# Designing a minibinder against an HxlR-type helix-turn-helix protein

The target, an HTH hxlR-type domain-containing protein from Bacillaceae: MDQKKICPRFEKALKILNHRWNTLLIFQLLDGPQRYSVIKNQLNISSRVLTERLKELETEEIVLRTVIPSTPVVIEYELTEKGYALAPVLKAIEQWSSEWVAITEK

The starting binder, 80 residues long: SLVEELIRRLERFVRRLVKRQGSENAETLAEAVFGARANKVARLYREAGEDELAERLKKYIMRAAKRLIREIEREARRAQ

Predicted starting complex, target first:
Amino acid sequence: MDQKKICPRFEKALKILNHRWNTLLIFQLLDGPQRYSVIKNQLNISSRVLTERLKELETEEIVLRTVIPSTPVVIEYELTEKGYALAPVLKAIEQWSSEWVAITEK
Amino acid sequence: SLVEELIRRLERFVRRLVKRQGSENAETLAEAVFGARANKVARLYREAGEDELAERLKKYIMRAAKRLIREIEREARRAQ
């Protein structure tokens, strides 16, 4: 039985996008720069998980943490150029899900 | 003006993305990039009590996005 070969770059991209919260964070940030508390409340995600996921996305250069020197200091998270390059991918997922995914909630 | 400078910066940003991603993605990329900044501008003006101006600026920025999309798509057709 022949095994299908998967490109290592594609596999790495899938590992980033398959994390429980990574794709949802990127999708949330398509709306523009947001403070930590806004992201946390919108996604109903724990602080520990949010902090971990934001650090990973910063390391991958998908998210940028910006310190705005106002009074008080404001910290915002936003997508980088690499992050915005994912917008067509997320739109395709959203479109596919609206046509094909059924919601059976209990 | 500051808004026109913002729009020119956003246009350059979208064009860099399109160069790498392809012109077929122009609408999605422009709507995402311009939309994100339009939302921030509108939020800042609403927080200052300028709700009507916030909506006008948001629309102005998004009209620039639509113009850019048409320009990129036209350029792509001319290049085949």

The site ran from a helical face of the target (E81, Y84, A85, A87, P88, K91) past strand residues E76 and E78 to D31 and loop residue P33. The binder met it with helix 1 (interface positions 13 to 21) and helix 2 (25 to 43).

Every structure and outcome here was computed, and none was measured. In each round, a script mutated the binder, starting from the best design so far.

## Round 1: N39E

Binder N39, in helix 2, hydrogen-bonded to the backbone of target D31. Against the starting design, the N39E variant's predicted binding was judged far worse, and no reliable pose emerged. Glutamate cannot donate a hydrogen bond as asparagine does, and its charge may have been unwelcome beside an aspartate.

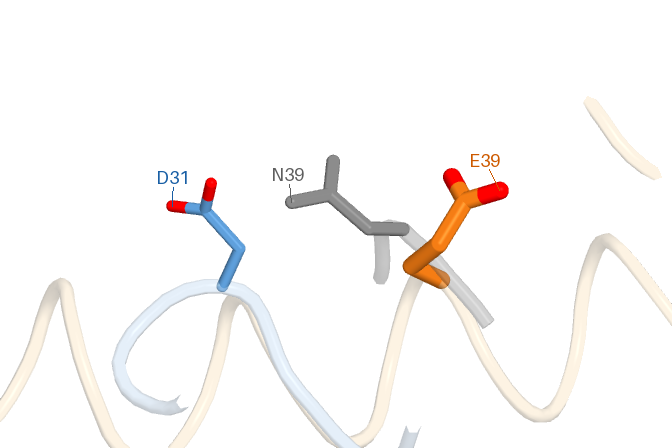
N39E beside target D31, with the old side chain gray, the new one orange and target residues blue. Only one of the repeated predictions is pictured each time, with dashes for its possible hydrogen bonds; the text counts only contacts that most of the models share.

## Round 2: V3I and R20P

Neither V3 nor R20, both in binder helix 1, had a steady target contact. Assuming the binder acquired V3I and R20P, the complex was expected to be less stable. Its placement became uncertain. Proline disrupts helices and may have disturbed nearby L17 and Q21, though it was not tested alone.

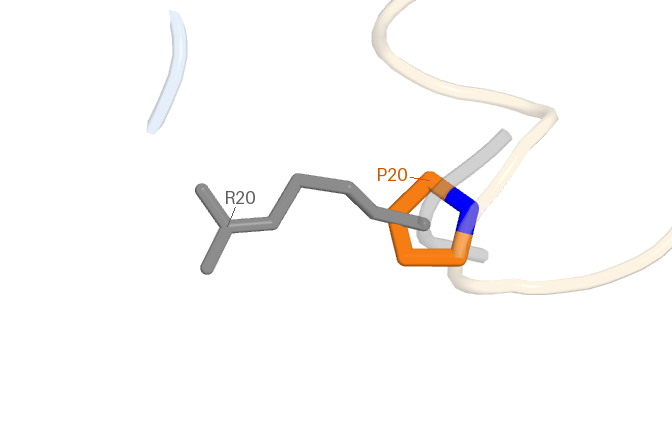
R20P, with no target residue near enough to draw.

## Round 3: T28D

Binder T28, in helix 2, rested against target A87, P88 and K91. With T28D in place, predicted binding fell, and the model settled on no clear pose. Despite the nearby lysine, a carboxylate probably suited the nonpolar alanine and proline poorly.

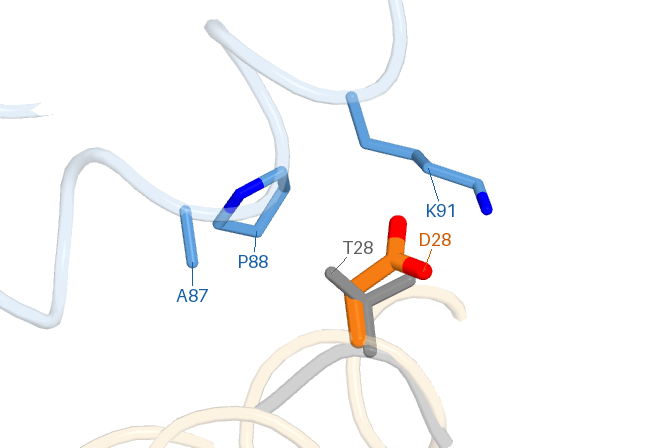
T28D with target A87, P88 and K91.

## Round 4: L17A and A32S

Binder L17 lay against target E81 and A85, and binder A32 against target Y84. Honestly, the L17A/A32S mutant looked like a large step backward in the prediction. It had no dependable pose. Shortening leucine and adding a hydroxyl could each have weakened nonpolar packing, but their effects could not be separated.

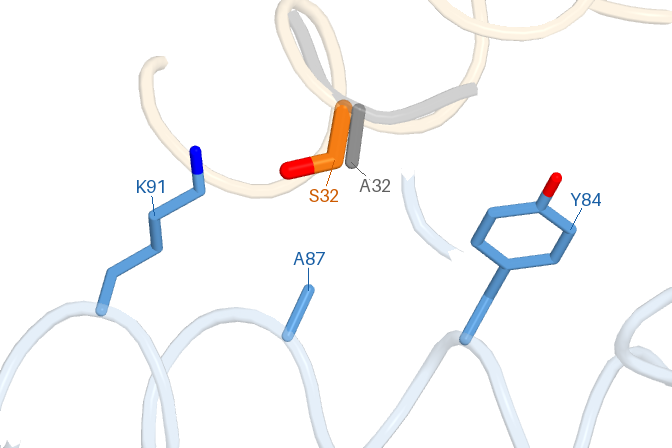
A32S with target Y84, A87 and K91.

## Round 5: K40R

Binder K40, in helix 2, touched target P33 and formed a salt bridge with E76. Set against the best design so far, K40R was predicted to bind worse. Arginine kept both interactions, so the contacts did not explain the decline.

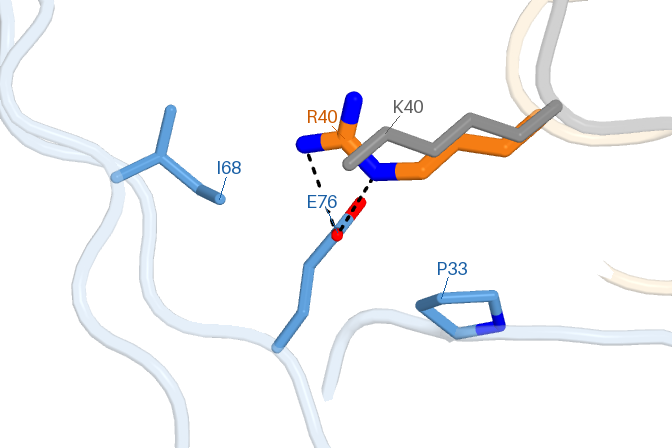
K40R with target P33, I68 and E76.

## Round 6: L29V

Binder L29, in helix 2, leaned on target P88. Once the binder carried L29V, the modelled complex was less stable. Valine still reached P88, but being shorter and less favorable in helices, it may have supported that contact less well.

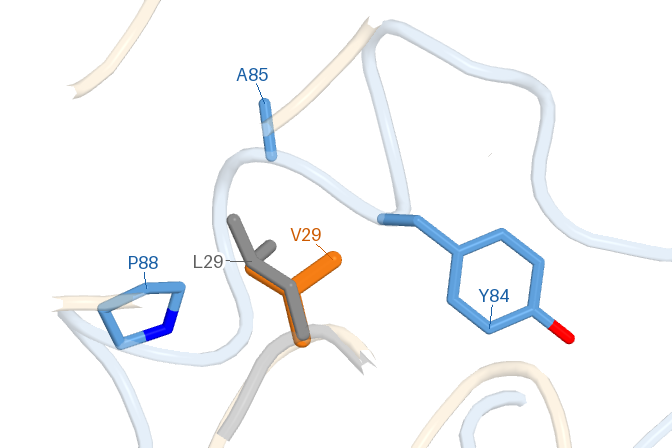
L29V with target Y84, A85 and P88.

## Round 7: R16K and A32F

Binder R16 formed a salt bridge with target E81, while A32 sat against target Y84. With R16K and A32F in place, predicted binding dropped.

K16 kept the bridge and packed against E81, and F32 touched target L30, Y84 and A87. However, binder A36 lost target Y84, N39 lost its hydrogen bond to D31, and K40 lost P33. The bulky ring may have displaced helix 2, although this pair alone could not establish that.

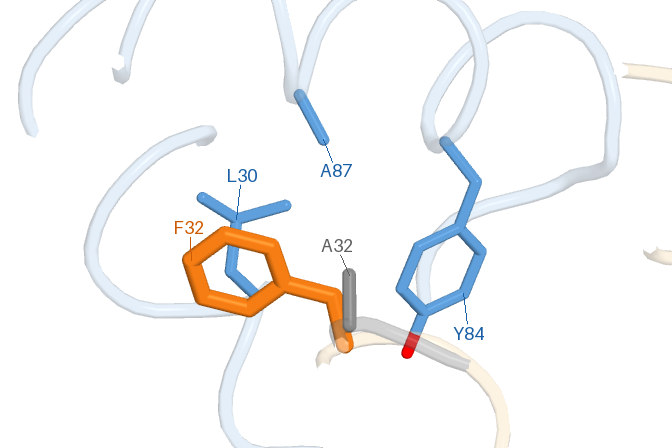
A32F with target L30, Y84 and A87.

## Round 8: T28Y

T28Y put an aromatic ring where the binder's threonine met target A87, P88 and K91. The mutant looked like a step backward in predicted binding, and its pose was unresolved. Together with T28D, this suggested a spot suited to a small, uncharged side chain.

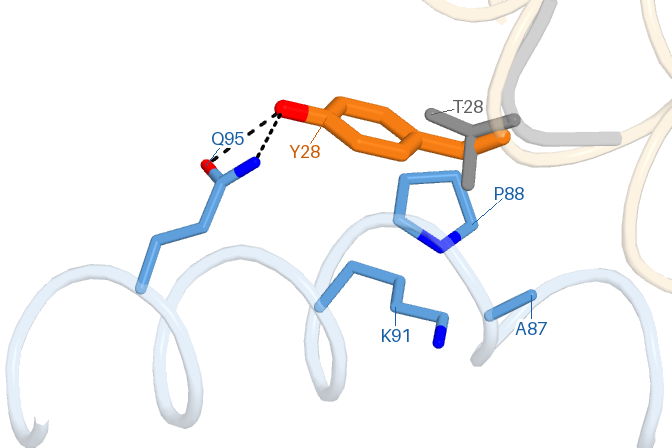
T28Y with target A87, P88, K91 and Q95.

## Round 9: A32F

This time A32F came alone, replacing the binder's methyl group against target Y84. Its predicted binding was judged worse than that of the best design so far.

F32 reached target L30 and A87 but not Y84. Again, binder A36 lost Y84 and N39 lost its bond to D31. These losses therefore did not require R16K, and phenylalanine was probably too large to let helix 2 seat properly.

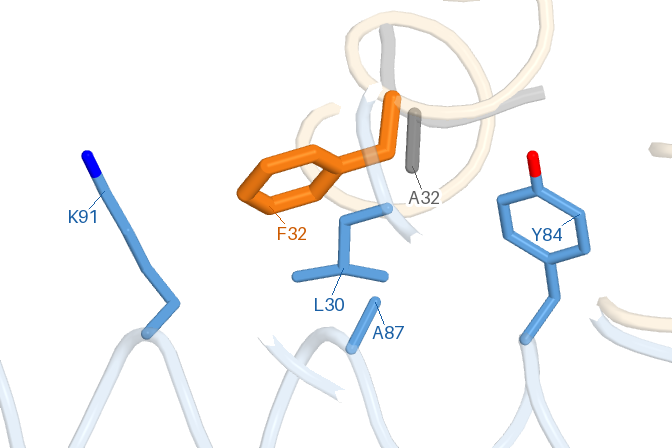
A32F with target L30, Y84, A87 and K91.

## Round 10: F13M

Binder F13, in helix 1, packed against target E81 and Y84. Given F13M, the complex was predicted to be far more stable, and this became the best design so far.

M13 retained only the E81 contact, so added contacts were not the explanation. A flexible methionine may have fitted more easily than a rigid ring.

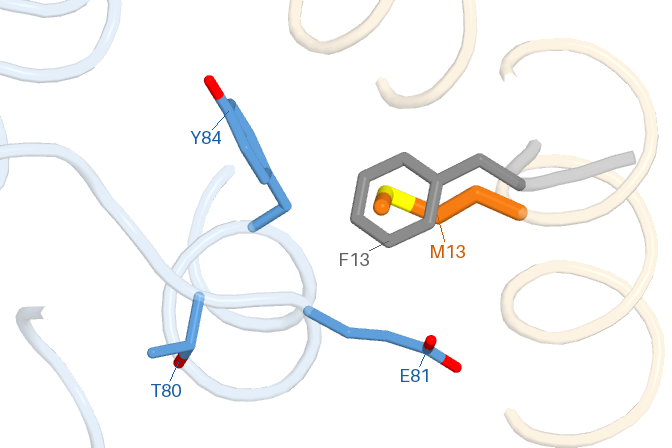
F13M with target T80, E81 and Y84.

## Round 11: A32V and A36G

In the F13M design, binder A32 only grazed target L30, Y84 and A87, while A36 rested on Y84. With A32V and A36G in place, predicted binding stayed about level, and the pair was not kept.

V32 packed against Y84 and A87, whereas G36 merely brushed Y84 and target residues L30 to P33. A gain from valine may have been offset by glycine's missing methyl and poor helix propensity.

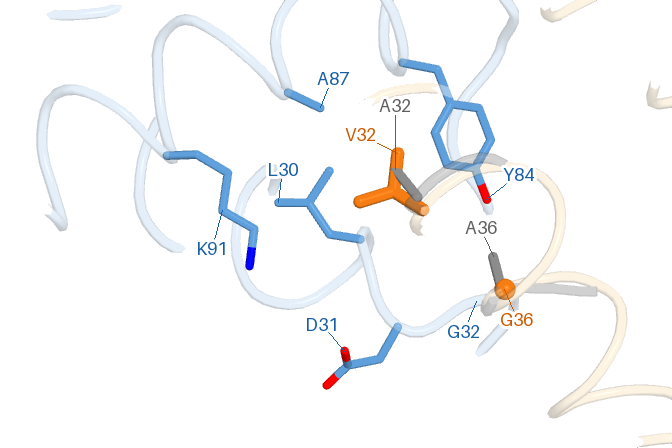
A36G and A32V with target L30, D31, G32, Y84, A87 and K91.

## Round 12: L17F

L17F enlarged the binder leucine lying against target E81 and A85. In the model, this mutant looked like a major step backward.

F17 touched E81 and Y84 but left A85, and binder Q21 lost both its packing and its backbone hydrogen bond with A85. The ring probably pushed this end of helix 1 out of position.

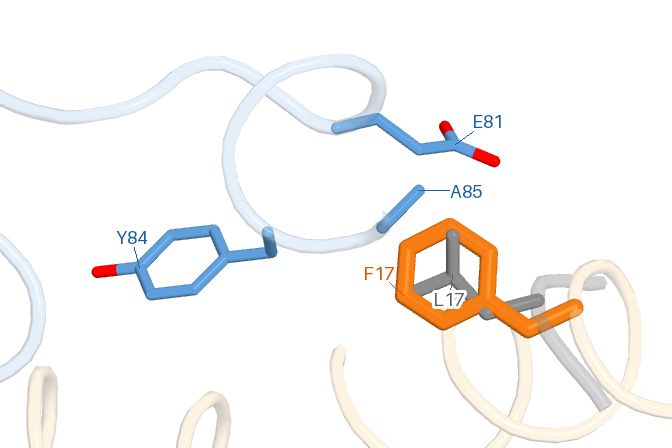
L17F with target E81, Y84 and A85.

## Round 13: Q21Y and A36L

Binder Q21 touched target A85 and hydrogen-bonded to its backbone, while binder A36 met target Y84. Compared with the best design so far, the Q21Y/A36L variant was predicted to bind far worse.

No trustworthy pose was found. Tyrosine may have forfeited the hydrogen bond, or leucine may have crowded a space that suited alanine.

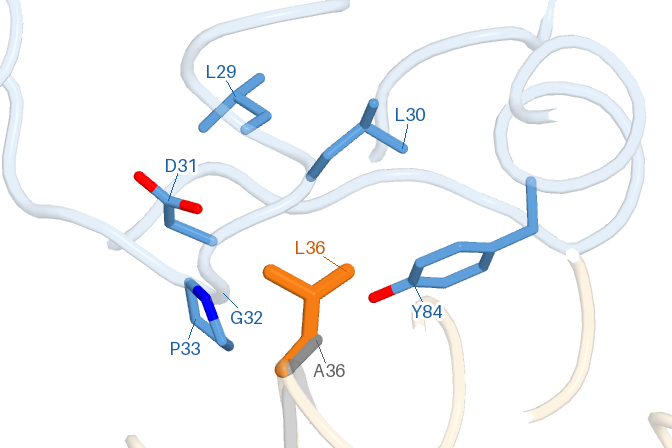
A36L laid onto the earlier design's pose, with target L29, L30, D31, G32, P33 and Y84.

## Round 14: A32V and K40Y

Binder A32 still only skimmed target L30, Y84 and A87, and K40 contacted target P33 and E76. Assuming the binder gained A32V and K40Y, the complex was expected to be more stable. Both joined F13M in the best design so far.

V32 packed against L30, Y84 and A87, plausibly filling space without phenylalanine's crowding. Y40 kept P33 but gave up the E76 salt bridge, and binder E47 gained one with target R35. Aromatic rings often pack well against proline, but neither mutation could be credited alone.

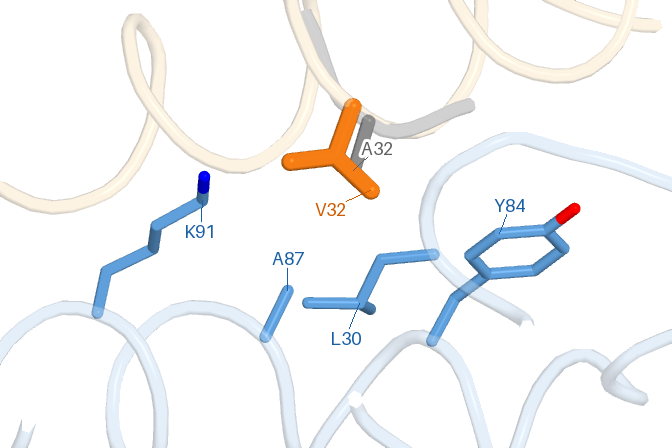
A32V with target L30, Y84, A87 and K91.

## Round 15: V32A and R37L

Binder V32 nestled against target L30, Y84 and A87, and binder R37 formed a salt bridge with target E78. With V32A and R37L in place, predicted binding fell sharply, leaving no convincing pose. Leucine could not maintain the bridge and alanine offered less packing, so either or both may have been responsible.

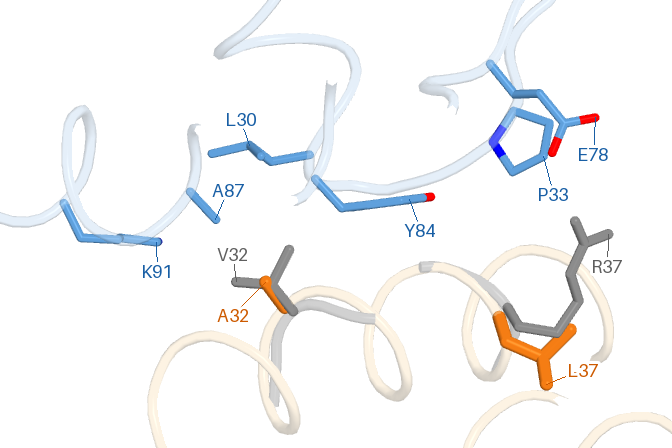
V32A and R37L laid onto the earlier design's pose, with target L30, P33, E78, Y84, A87 and K91.

## Round 16: L17F and G35H

Binder L17 lay against target E81 and A85, while G35, in helix 2, hardly touched target D31. Frankly, the L17F/G35H mutant looked like a large step backward in predicted binding.

F17 kept only A85, and H35 made no steady contact. Binder L29 switched from target P88 to Y84, and Y40 gained a hydrogen bond to E76. As in round 12, Q21 lost its hold on A85, pointing to L17F as a likely cause.

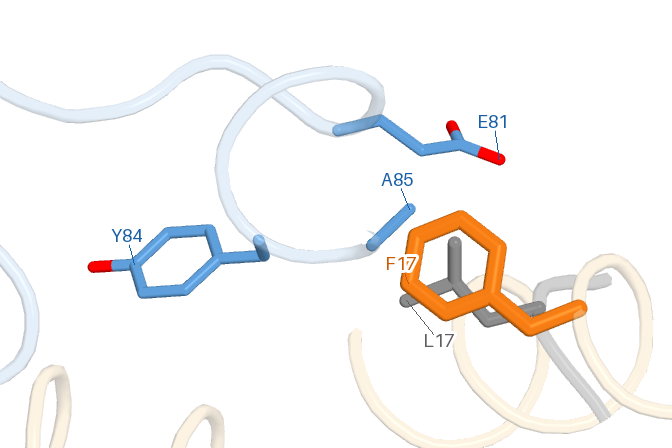
L17F with target E81, Y84 and A85.

## The resulting design

The best design overall came from round 14 and carried F13M, A32V and K40Y: SLVEELIRRLERMVRRLVKRQGSENAETLAEVVFGARANYVARLYREAGEDELAERLKKYIMRAAKRLIREIEREARRAQ

It was predicted to bind far better than the starting design, with a confidently modelled interface.

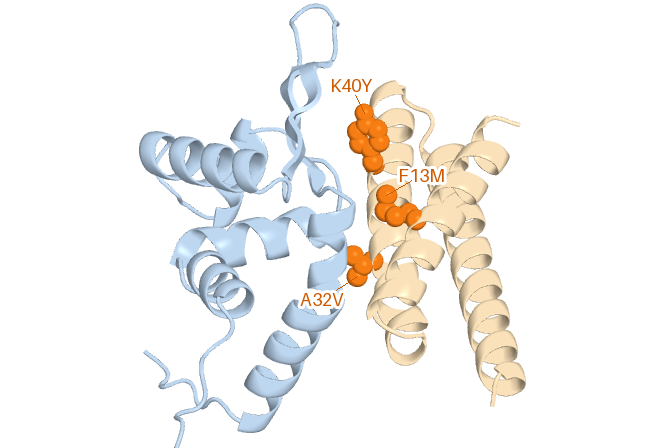
The whole final complex, with the target pale blue, the binder pale orange and side chains that differ from the start as orange spheres.

## What this target wants from a binder

On binder helix 1, the predictions favored methionine over phenylalanine at 13, the clearest single gain. They favored leucine at 17, against target E81 and A85, alongside R16 pairing with E81 and Q21 bonding to the A85 backbone.

On helix 2, they favored modestly sized, uncharged side chains against the target's helical face: threonine at 28 and leucine at 29 around P88, valine at 32 against L30, Y84 and A87, and alanine at 36 on Y84. Binder N25 and V33 also packed here but were never varied.

Farther along, the preferred design kept N39 bonded to the target D31 backbone and placed Y40 on P33, although Y40 improved the prediction only in a pair with V32. Binder R37, R43 and E47 formed salt bridges with target E78, E76 and R35, respectively. R43 also bonded to the P33 backbone, despite lying near the like-charged R35.

The predictions disfavored aromatic rings at binder positions 17, 28 and 32, and acidic side chains at 28 and 39. Even the conservative L29V and K40R fared worse. Overall, they favored side chains that fitted the available space while leaving the hydrogen bonds to the target's backbone intact.